# Nanobody recognition of a Stenotrophomonas immunity protein

The target was an Immunity protein 40 domain-containing protein from Stenotrophomonas, possibly a single domain of it.

Target sequence: MNVVQYVWSEQIDSMLREGEFLEMLGVRNWALDRVGALDAVERLSCERIAVAGGDVYKRENGRLETTYDNWYCNRNDGEQMSEYIERSVDIARNYISKYPGSDSIVFFSLVPVAQ

Starting nanobody, numbered sequentially along the chain: QVQLQESGGGLVQAGGSLRLSCAASGSISSIKIYGWYRQAPGKEREFVAGITNRGFTNYADSVKGRFTISRDNAKNTVYLQMNSLKPEDTAVYYCAVGRRSLFLAGLRIEEGYDYWGQGTQVTVSS

Folding the sequences together gives this model.
Amino acid sequence: MNVVQYVWSEQIDSMLREGEFLEMLGVRNWALDRVGALDAVERLSCERIAVAGGDVYKRENGRLETTYDNWYCNRNDGEQMSEYIERSVDIARNYISKYPGSDSIVFFSLVPVAQ
Amino acid sequence: QVQLQESGGGLVQAGGSLRLSCAASGSISSIKIYGWYRQAPGKEREFVAGITNRGFTNYADSVKGRFTISRDNAKNTVYLQMNSLKPEDTAVYYCAVGRRSLFLAGLRIEEGYDYWGQGTQVTVSS
Repeated sequence: MNVVQYVWSEQIDSMLREGEFLEMLGVRNWALDRVGALDAVERLSCERIAVAGGDVYKRENGRLETTYDNWYCNRNDGEQMSEYIERSVDIARNYISKYPGSDSIVFFSLVPVAQ
Repeated sequence: QVQLQESGGGLVQAGGSLRLSCAASGSISSIKIYGWYRQAPGKEREFVAGITNRGFTNYADSVKGRFTISRDNAKNTVYLQMNSLKPEDTAVYYCAVGRRSLFLAGLRIEEGYDYWGQGTQVTVSS
């Protein structure tokens, strides 16, 4: 019997695994191009999953390398989960869409937070 | 279950240095990220520095160039070297650890930390 090992969960992984796995950096997550990352953010939002942050990578000589650029969005004291989900998704969407660089060169990983 | 023991806090003059230590014990094989946070009176807790088990680091802008995070795997201990201390660095400093292998953003995400220390006071006099 095969034991399936998820990075996050079956549900969340299904939204992210079209990306490139970041194994060479020792990071158990996927990097998505800008279009894929924006799609993943909206899919997470639809499933009521917050986006607590993410990291930016660029393709250099066929490999993804870290840019060291990142964003985060922690839940505020007293913030309801529904409010946090909406705010974190807004921040992620704005960051990813406004990040400079060609859609073929910049890539994003996401940190989901489920209820 | 992980237990964290912080040490190295104290009173220091502005411009001085301190080294904080955080020793981890218990179920330590699962730790993937280590972080230092701080909380000044009347303020929310804030990220200071973090390091992954693979050695990637992230720092708050206010401490870059002055603070250095490092690990000693043999001792299961994480350190925060604090140089060029300023009065605004006065706070209780907390060590925290988490079990998910997260990258640079993950070091700043408080929800990624599963265990927190009791804190150690750092006071920087002018």

All structures and outcomes below were predicted by computation, and none was tested experimentally.

## CDR3 and the surface around target Asp55

The first candidate placed L104P+E111N on the binder, and predicted binding fell sharply from that of the starting design, the initial parent sequence. In CDR3, the backbone of Leu104 had hydrogen-bonded to target Asp55 while its side chain lay against Tyr68. Proline, which has no amide hydrogen to donate, lost that bond, though it touched target Asp55, Tyr68 and Asn70. Asn111 drew closer to target Val113 than glutamate had, but the new packing apparently offered too little in return.

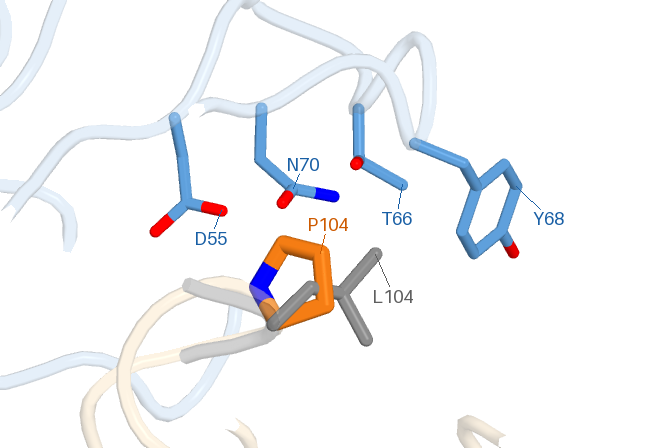
L104P beside target Asp55, Tyr68 and Asn70, with the old side chain gray, the new one orange and target residues blue. The close-ups each come from a single predicted structure, whose polar contacts are dashed; the text follows the consensus of the predictions, so the two can differ.

Relative to the parent sequence, R100V+F103H+A105L+E111F made the predicted interaction much weaker. Binder Arg100 had bonded to the backbone of target Val7 and rested on Trp8. Phe103 had covered target Val27, Asp55, Tyr57 and Thr66, while Ala105 sat against target Gly54 and bonded through its backbone to Asp55. No reliable complex emerged, so a more polar ring at 103 and extra bulk at 105 were only possible causes.

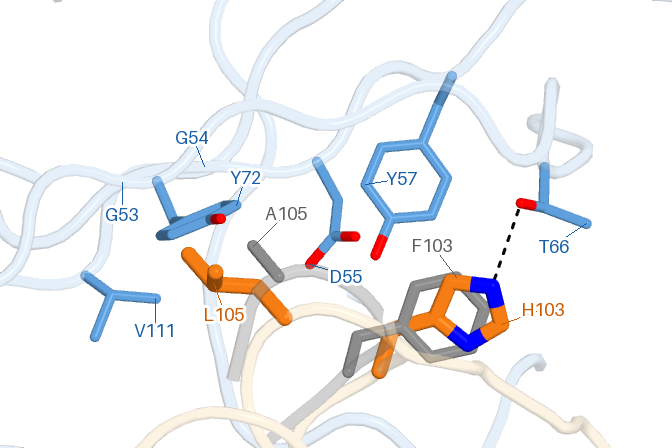
A105L and F103H near target Gly54, Asp55, Tyr57 and Thr66.

With F103V+L104M+I109R+E110A present, the binder's hold was predicted to loosen greatly, and its placement became uncertain. Valine removed the broad aromatic face at 103, and arginine put a charge where Ile109 had met the nonpolar target residues Ala52 and Val111. Either could have been costly. Methionine and alanine could in principle have kept the backbone bonds to target Asp55 and Asn74.

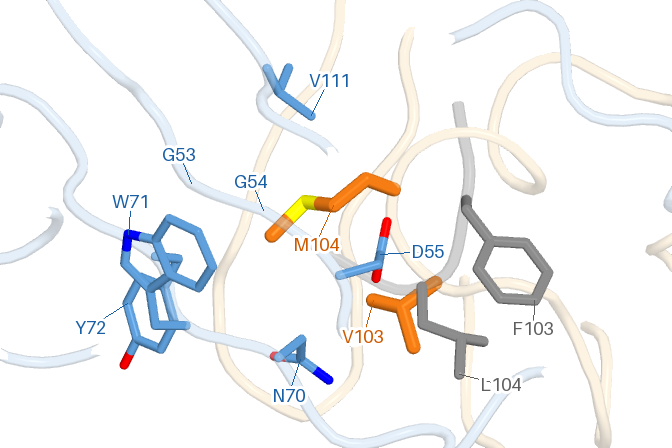
F103V and L104M near target Gly54, Asp55 and Asn70.

## CDR2 and the flanks of CDR3

F56Y+E110P on the binder raised predicted binding, and this candidate became the parent sequence. In CDR2, Phe56 had only grazed target Leu25, whereas Tyr56 settled against target Tyr68. Pro110 exchanged the backbone hydrogen bond of Glu110 to target Asn74 for packing on the same residue, and binder Ser101 lost its bond to the backbone of target Gly26. Aromatic contact and a stiffer CDR3 may both have helped, but their shares could not be separated.

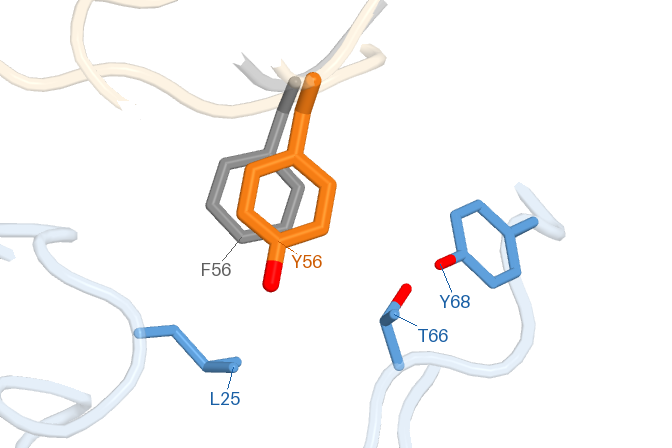
F56Y beside target Leu25, Thr66 and Tyr68.

Compared with this new parent sequence, R54N+Y56F+S101Y+I109L weakened the predicted interaction greatly. Binder Arg54 had brushed the target from Glu23 to Gly26, and asparagine made no lasting contact, while Phe56 still reached target Tyr68. Ser101 had paired backbone to backbone with target Arg28, but tyrosine lay against Gly26 and Val27 instead. Leu109 kept target Ala52 and lost Val111, suggesting that shape mattered there as well as hydrophobicity.

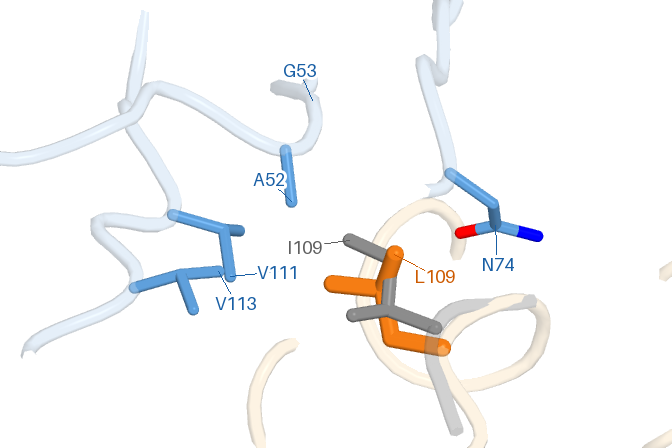
I109L beside target Ala52, Gly53 and Val111.

When Y56I+R100N+S101E+I109W was present, the modelled hold slackened markedly. Ile56 still met target Tyr68, and Glu101 kept the backbone pairing with target Arg28. The short Asn100, however, lost the arginine's contacts with target Val7 and Trp8. Trp109 spread across target Trp8, Ala52, Val111 and Val113, while binder Phe103 shifted from target Tyr57 toward Tyr68. A broader footprint at 109 thus did not ensure a better design.

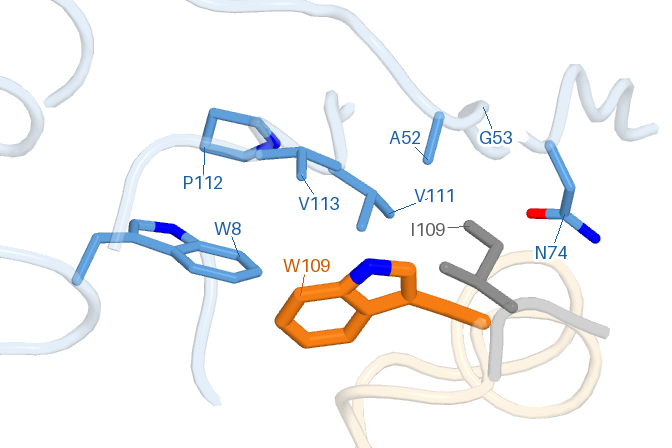
I109W among target Trp8, Ala52, Val111 and Val113.

Y56W+R100I+S101V+G106A on the binder sent predicted binding far below that of the parent sequence. Trp56 bridged target Leu25 and Tyr68, and Val101 touched target Val27 while remaining paired with Arg28. Ile100 only skimmed target Arg28, abandoning Val7 and Trp8, and Ala106 lacked even the glycine's faint contact with target Asp55 and Val111. The loss of the arginine's reach and hydrogen bonding was again a plausible cause.

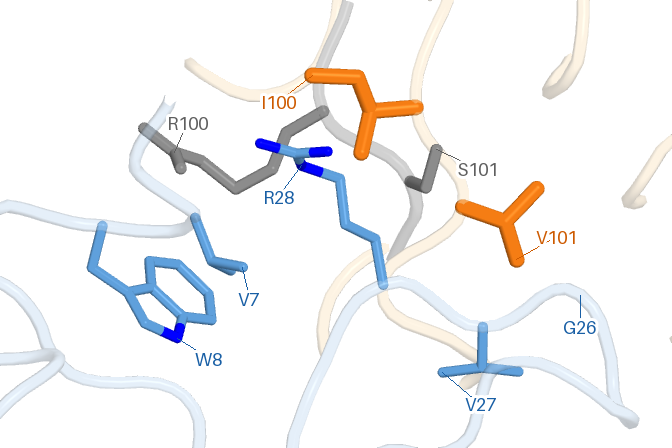
S101V and R100I near target Val7, Trp8, Val27 and Arg28.

## Backbone contacts near target Gly26 and Arg28

Relative to the parent sequence, I33T+S101G+L104P+E111N strengthened the predicted interaction, and all four substitutions were carried forward. Neither isoleucine nor threonine at 33, in CDR1, had a stable contact with the target. Gly101 gave up the backbone pairing with target Arg28, and neighbouring Arg100 took it over. Pro104 again traded its bond to target Asp55 for packing, but this time Asn111 bonded to the backbone of target Pro112.

Elsewhere, binder Lys32 gained a hydrogen bond to the backbone of target Gly26, and framework Glu44 gained a backbone bond with target Asp77. Binder Phe103 left target Asp55, Tyr57 and Thr66 and lay against Val27 and Tyr68. Since L104P+E111N had fared badly in the first candidate, its effect appeared to depend on the surrounding sequence. Flexible Gly101 may have let the loop reseat around its prolines.

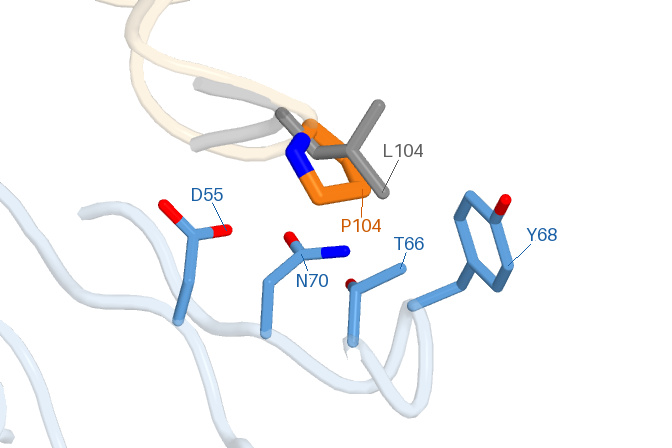
L104P beside target Asp55, Thr66, Tyr68 and Asn70.

Once R100F+F103I was introduced into this parent sequence, the hold was expected to loosen severely. Phenylalanine could not reproduce the side-chain hydrogen bonding of Arg100, which now engaged target Val7, Trp8 and Arg28. Isoleucine offered no flat ring to target Val27 and Tyr68. No dependable binding arrangement was found, suggesting that hydrophobicity alone did not suffice at one or both positions.

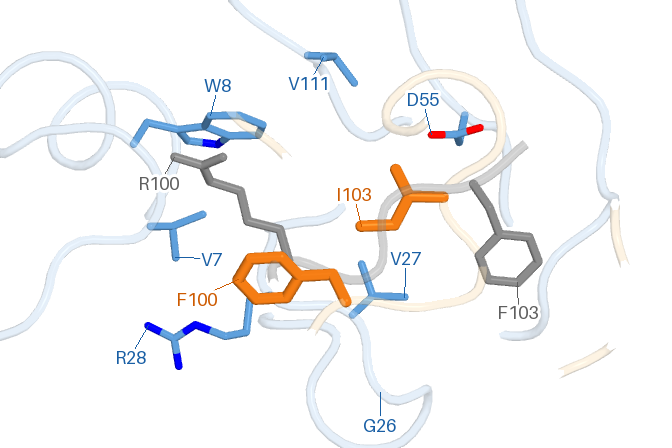
R100F and F103I near target Val7, Trp8, Val27 and Arg28.

R100I+A105D on the binder brought predicted binding steeply down, leaving no credible complex. Besides removing the arginine, it placed a carboxylate where Ala105 had fitted against target Gly54 and Asn70 and bonded to Asp55. Repulsion from that target aspartate was conceivable, although crowding would also account for the result with leucine at 105.

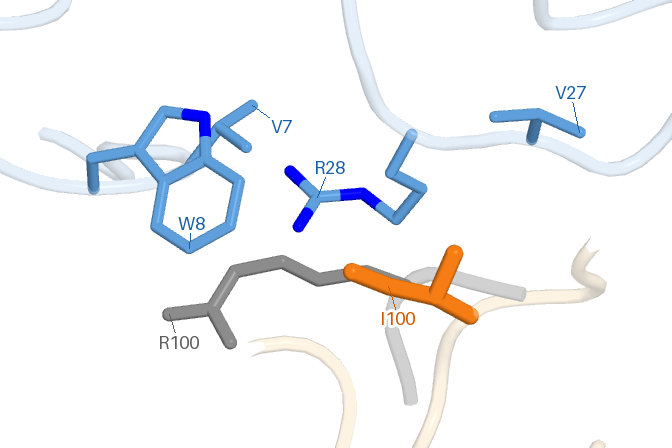
R100I, overlaid on the earlier design's pose, near target Val7, Trp8 and Arg28.

Against the parent sequence, Y56F+G101S+P104L+P110E, which restored four starting residues, made the predicted interaction far weaker. Phe56 stayed on target Tyr68. Backbone bonds returned from Ser101 to target Arg28, Leu104 to Asp55 and Glu110 to Asn74, and binder Phe103 regained target Asp55 and Thr66. Yet binder Lys32, Glu44 and Arg100 lost their bonds to target Gly26, Asp77 and Arg28, respectively. The overall seating of the nanobody seemed to matter more than the recovered bonds, and the retained I33T+E111N was not enough to preserve it.

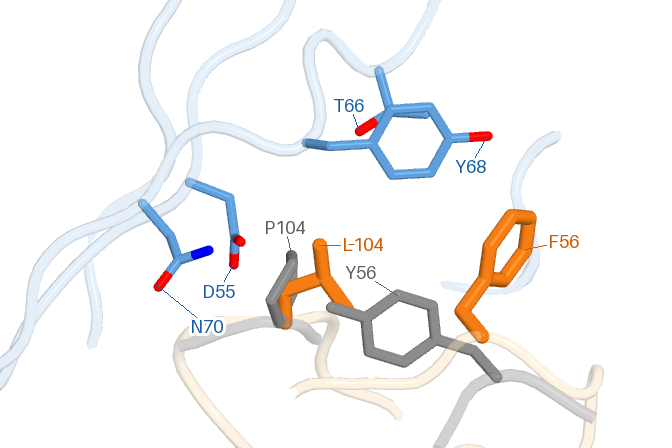
P104L and Y56F near target Asp55, Tyr68 and Asn70.

With K32T+R100V+A105L+P110Y in place, the computed hold loosened drastically, and the binder had no well-defined position. Threonine was probably too short to match the reach of Lys32 to target Gly26, and tyrosine removed the ring constraint of Pro110, which only brushed target Asn74. Valine at 100 and leucine at 105 had also appeared together in the second candidate, with a similar result.

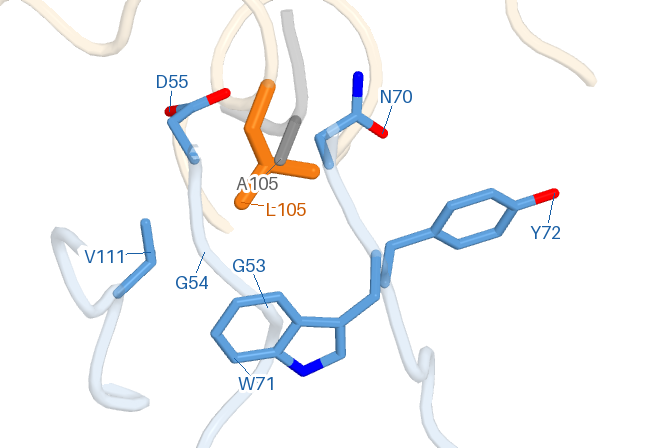
A105L near target Gly54, Asp55, Asn70 and Tyr72.

## The edge at target Leu25 and the centre of CDR3

R54G+Y56L on the binder left predicted binding about level, and the parent sequence was kept. Arg54 had by now formed a hydrogen bond to the backbone of target Leu25, which glycine lost, and Leu56 barely reached target Tyr68. Meanwhile, binder Arg100 gained packing on target Arg28, and Pro104 on Asn70. These CDR2 contacts therefore seemed dispensable in this background, perhaps because CDR3 compensated.

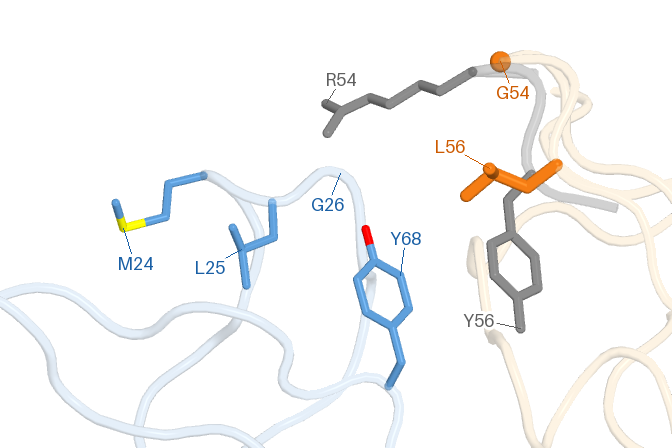
R54G and Y56L near target Leu25, Gly26 and Tyr68.

Relative to the parent sequence, R54S+R100M+F103W+A105I greatly weakened the predicted interaction, and no trustworthy geometry remained. Given the tolerance for glycine at 54, the CDR3 substitutions were the likelier cause. Methionine was long but lacked the arginine's hydrogen-bond donors, tryptophan enlarged the ring facing target Val27 and Tyr68, and isoleucine added branched bulk beside target Gly54.

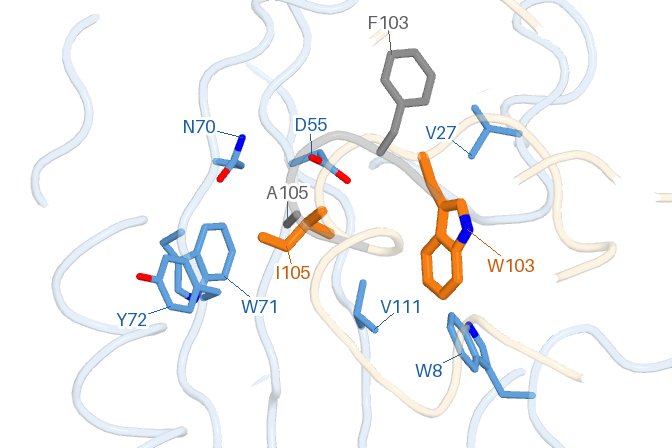
A105I and F103W near target Val27, Asp55 and Asn70.

Where L102N+A105D was present, the binder's grip was predicted to weaken sharply. Leu102 had nestled among target Trp8, Asn29 and Val111, a largely nonpolar setting that would poorly repay the desolvation of an amide. Aspartate again replaced the small Ala105. The complex could not be placed with confidence even with binder Arg100 intact, indicating that the arginine alone could not sustain it.

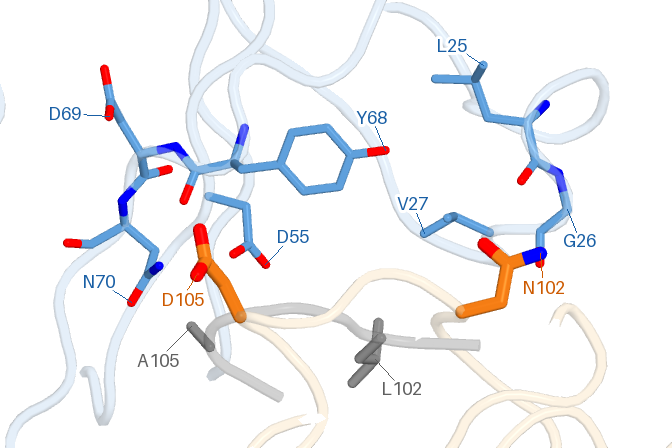
A105D and L102N, overlaid on the earlier design's pose, near target Val27, Asp55 and Asn70.

R54Q+R100S+G106H+N111H on the binder lowered predicted binding substantially and yielded no convincing complex. Serine was presumably too short to span target Val7 and Trp8 as Arg100 had. Histidines replaced both Gly106, which just touched target Asp55, and Asn111, which bonded to target Pro112. Their individual effects, and that of Gln54, remained unresolved.

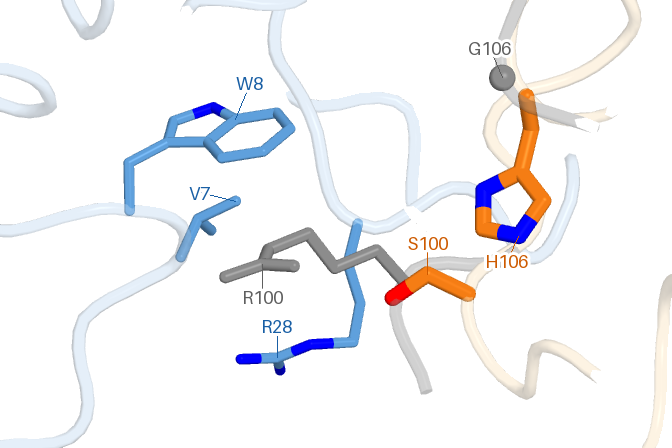
R100S and G106H, with target Val7, Trp8 and Arg28.

Compared with the parent sequence, R54E+A105F+R108Q+I109V made the modelled interaction much weaker, with no secure binding geometry. Binder Arg108 had both hydrogen-bonded to and lain against target Tyr72, with a backbone bond to Asn74. Ile109 had filled the space among target Ala52, Gly53, Tyr72 and Val111. Shortening both side chains may have undone this patch, though the charge reversal at 54 and the large ring at 105 could also have contributed.

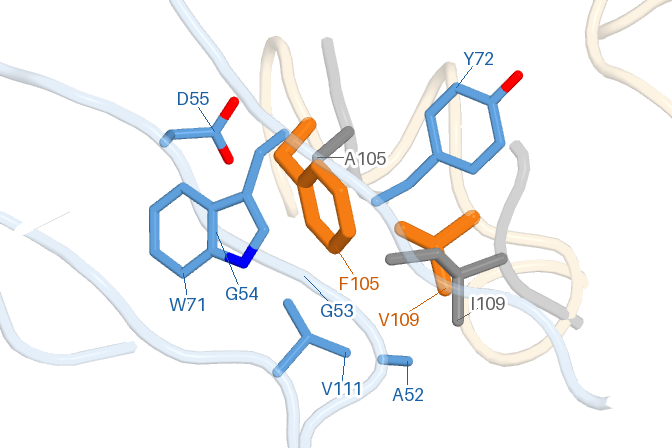
A105F and I109V near target Ala52, Gly54, Asp55, Tyr72 and Val111.

Given Y56M+G101V+L102M+P104K, the hold was expected to loosen greatly, and the binder's orientation was unresolved. Methionines replaced the ring facing target Tyr68 and the branched leucine beside target Trp8. Valine restricted the backbone at 101, while lysine freed it at 104, so the loop may have lost its shape. Any attraction between Lys104 and target Asp55 did not rescue the candidate.

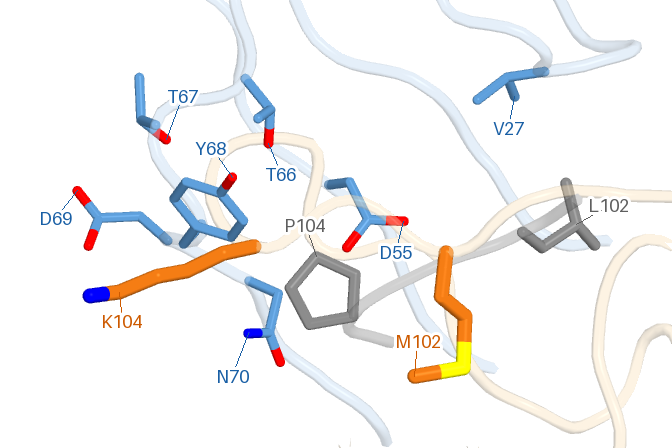
P104K and L102M, overlaid on the earlier design's pose, near target Val27, Asp55 and Tyr68.

## The interface as a whole

The best design was the eighth candidate, carrying I33T+F56Y+S101G+L104P+E110P+E111N. Its predicted binding far exceeded that of the starting nanobody, and its interface was modelled with confidence.

Final sequence: QVQLQESGGGLVQAGGSLRLSCAASGSISSIKTYGWYRQAPGKEREFVAGITNRGYTNYADSVKGRFTISRDNAKNTVYLQMNSLKPEDTAVYYCAVGRRGLFPAGLRIPNGYDYWGQGTQVTVSS

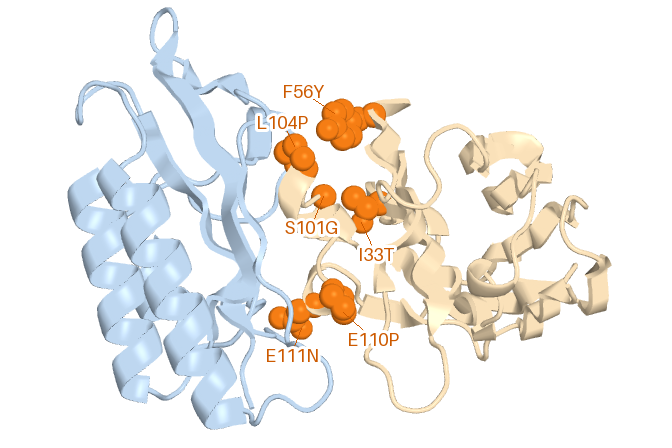
The final complex, with the target pale blue, the binder pale orange and side chains that differ from the start as orange spheres.

The predictions favored an interface carried by CDR3. It offered a long hydrogen-bonding Arg100 to target Val7, Trp8 and Arg28, a nonpolar Leu102 to target Trp8 and Val111, and an aromatic Phe103 to target Val27 and Tyr68. A small Ala105 suited target Gly54 and Asp55, Arg108 suited target Tyr72, and a branched Ile109 suited target Ala52 and Val111. Gly101, Pro104, Pro110 and Asn111 were favored in combination, with Lys32 reaching the target backbone, while CDR2 positions 54 and 56 allowed some latitude.

The predictions argued against replacing binder Arg100 or Phe103, adding bulk or charge at 105, and reshaping the side chains at 102 or 109. Because every candidate combined substitutions, these preferences were inferred from recurring patterns and were not established for any single residue.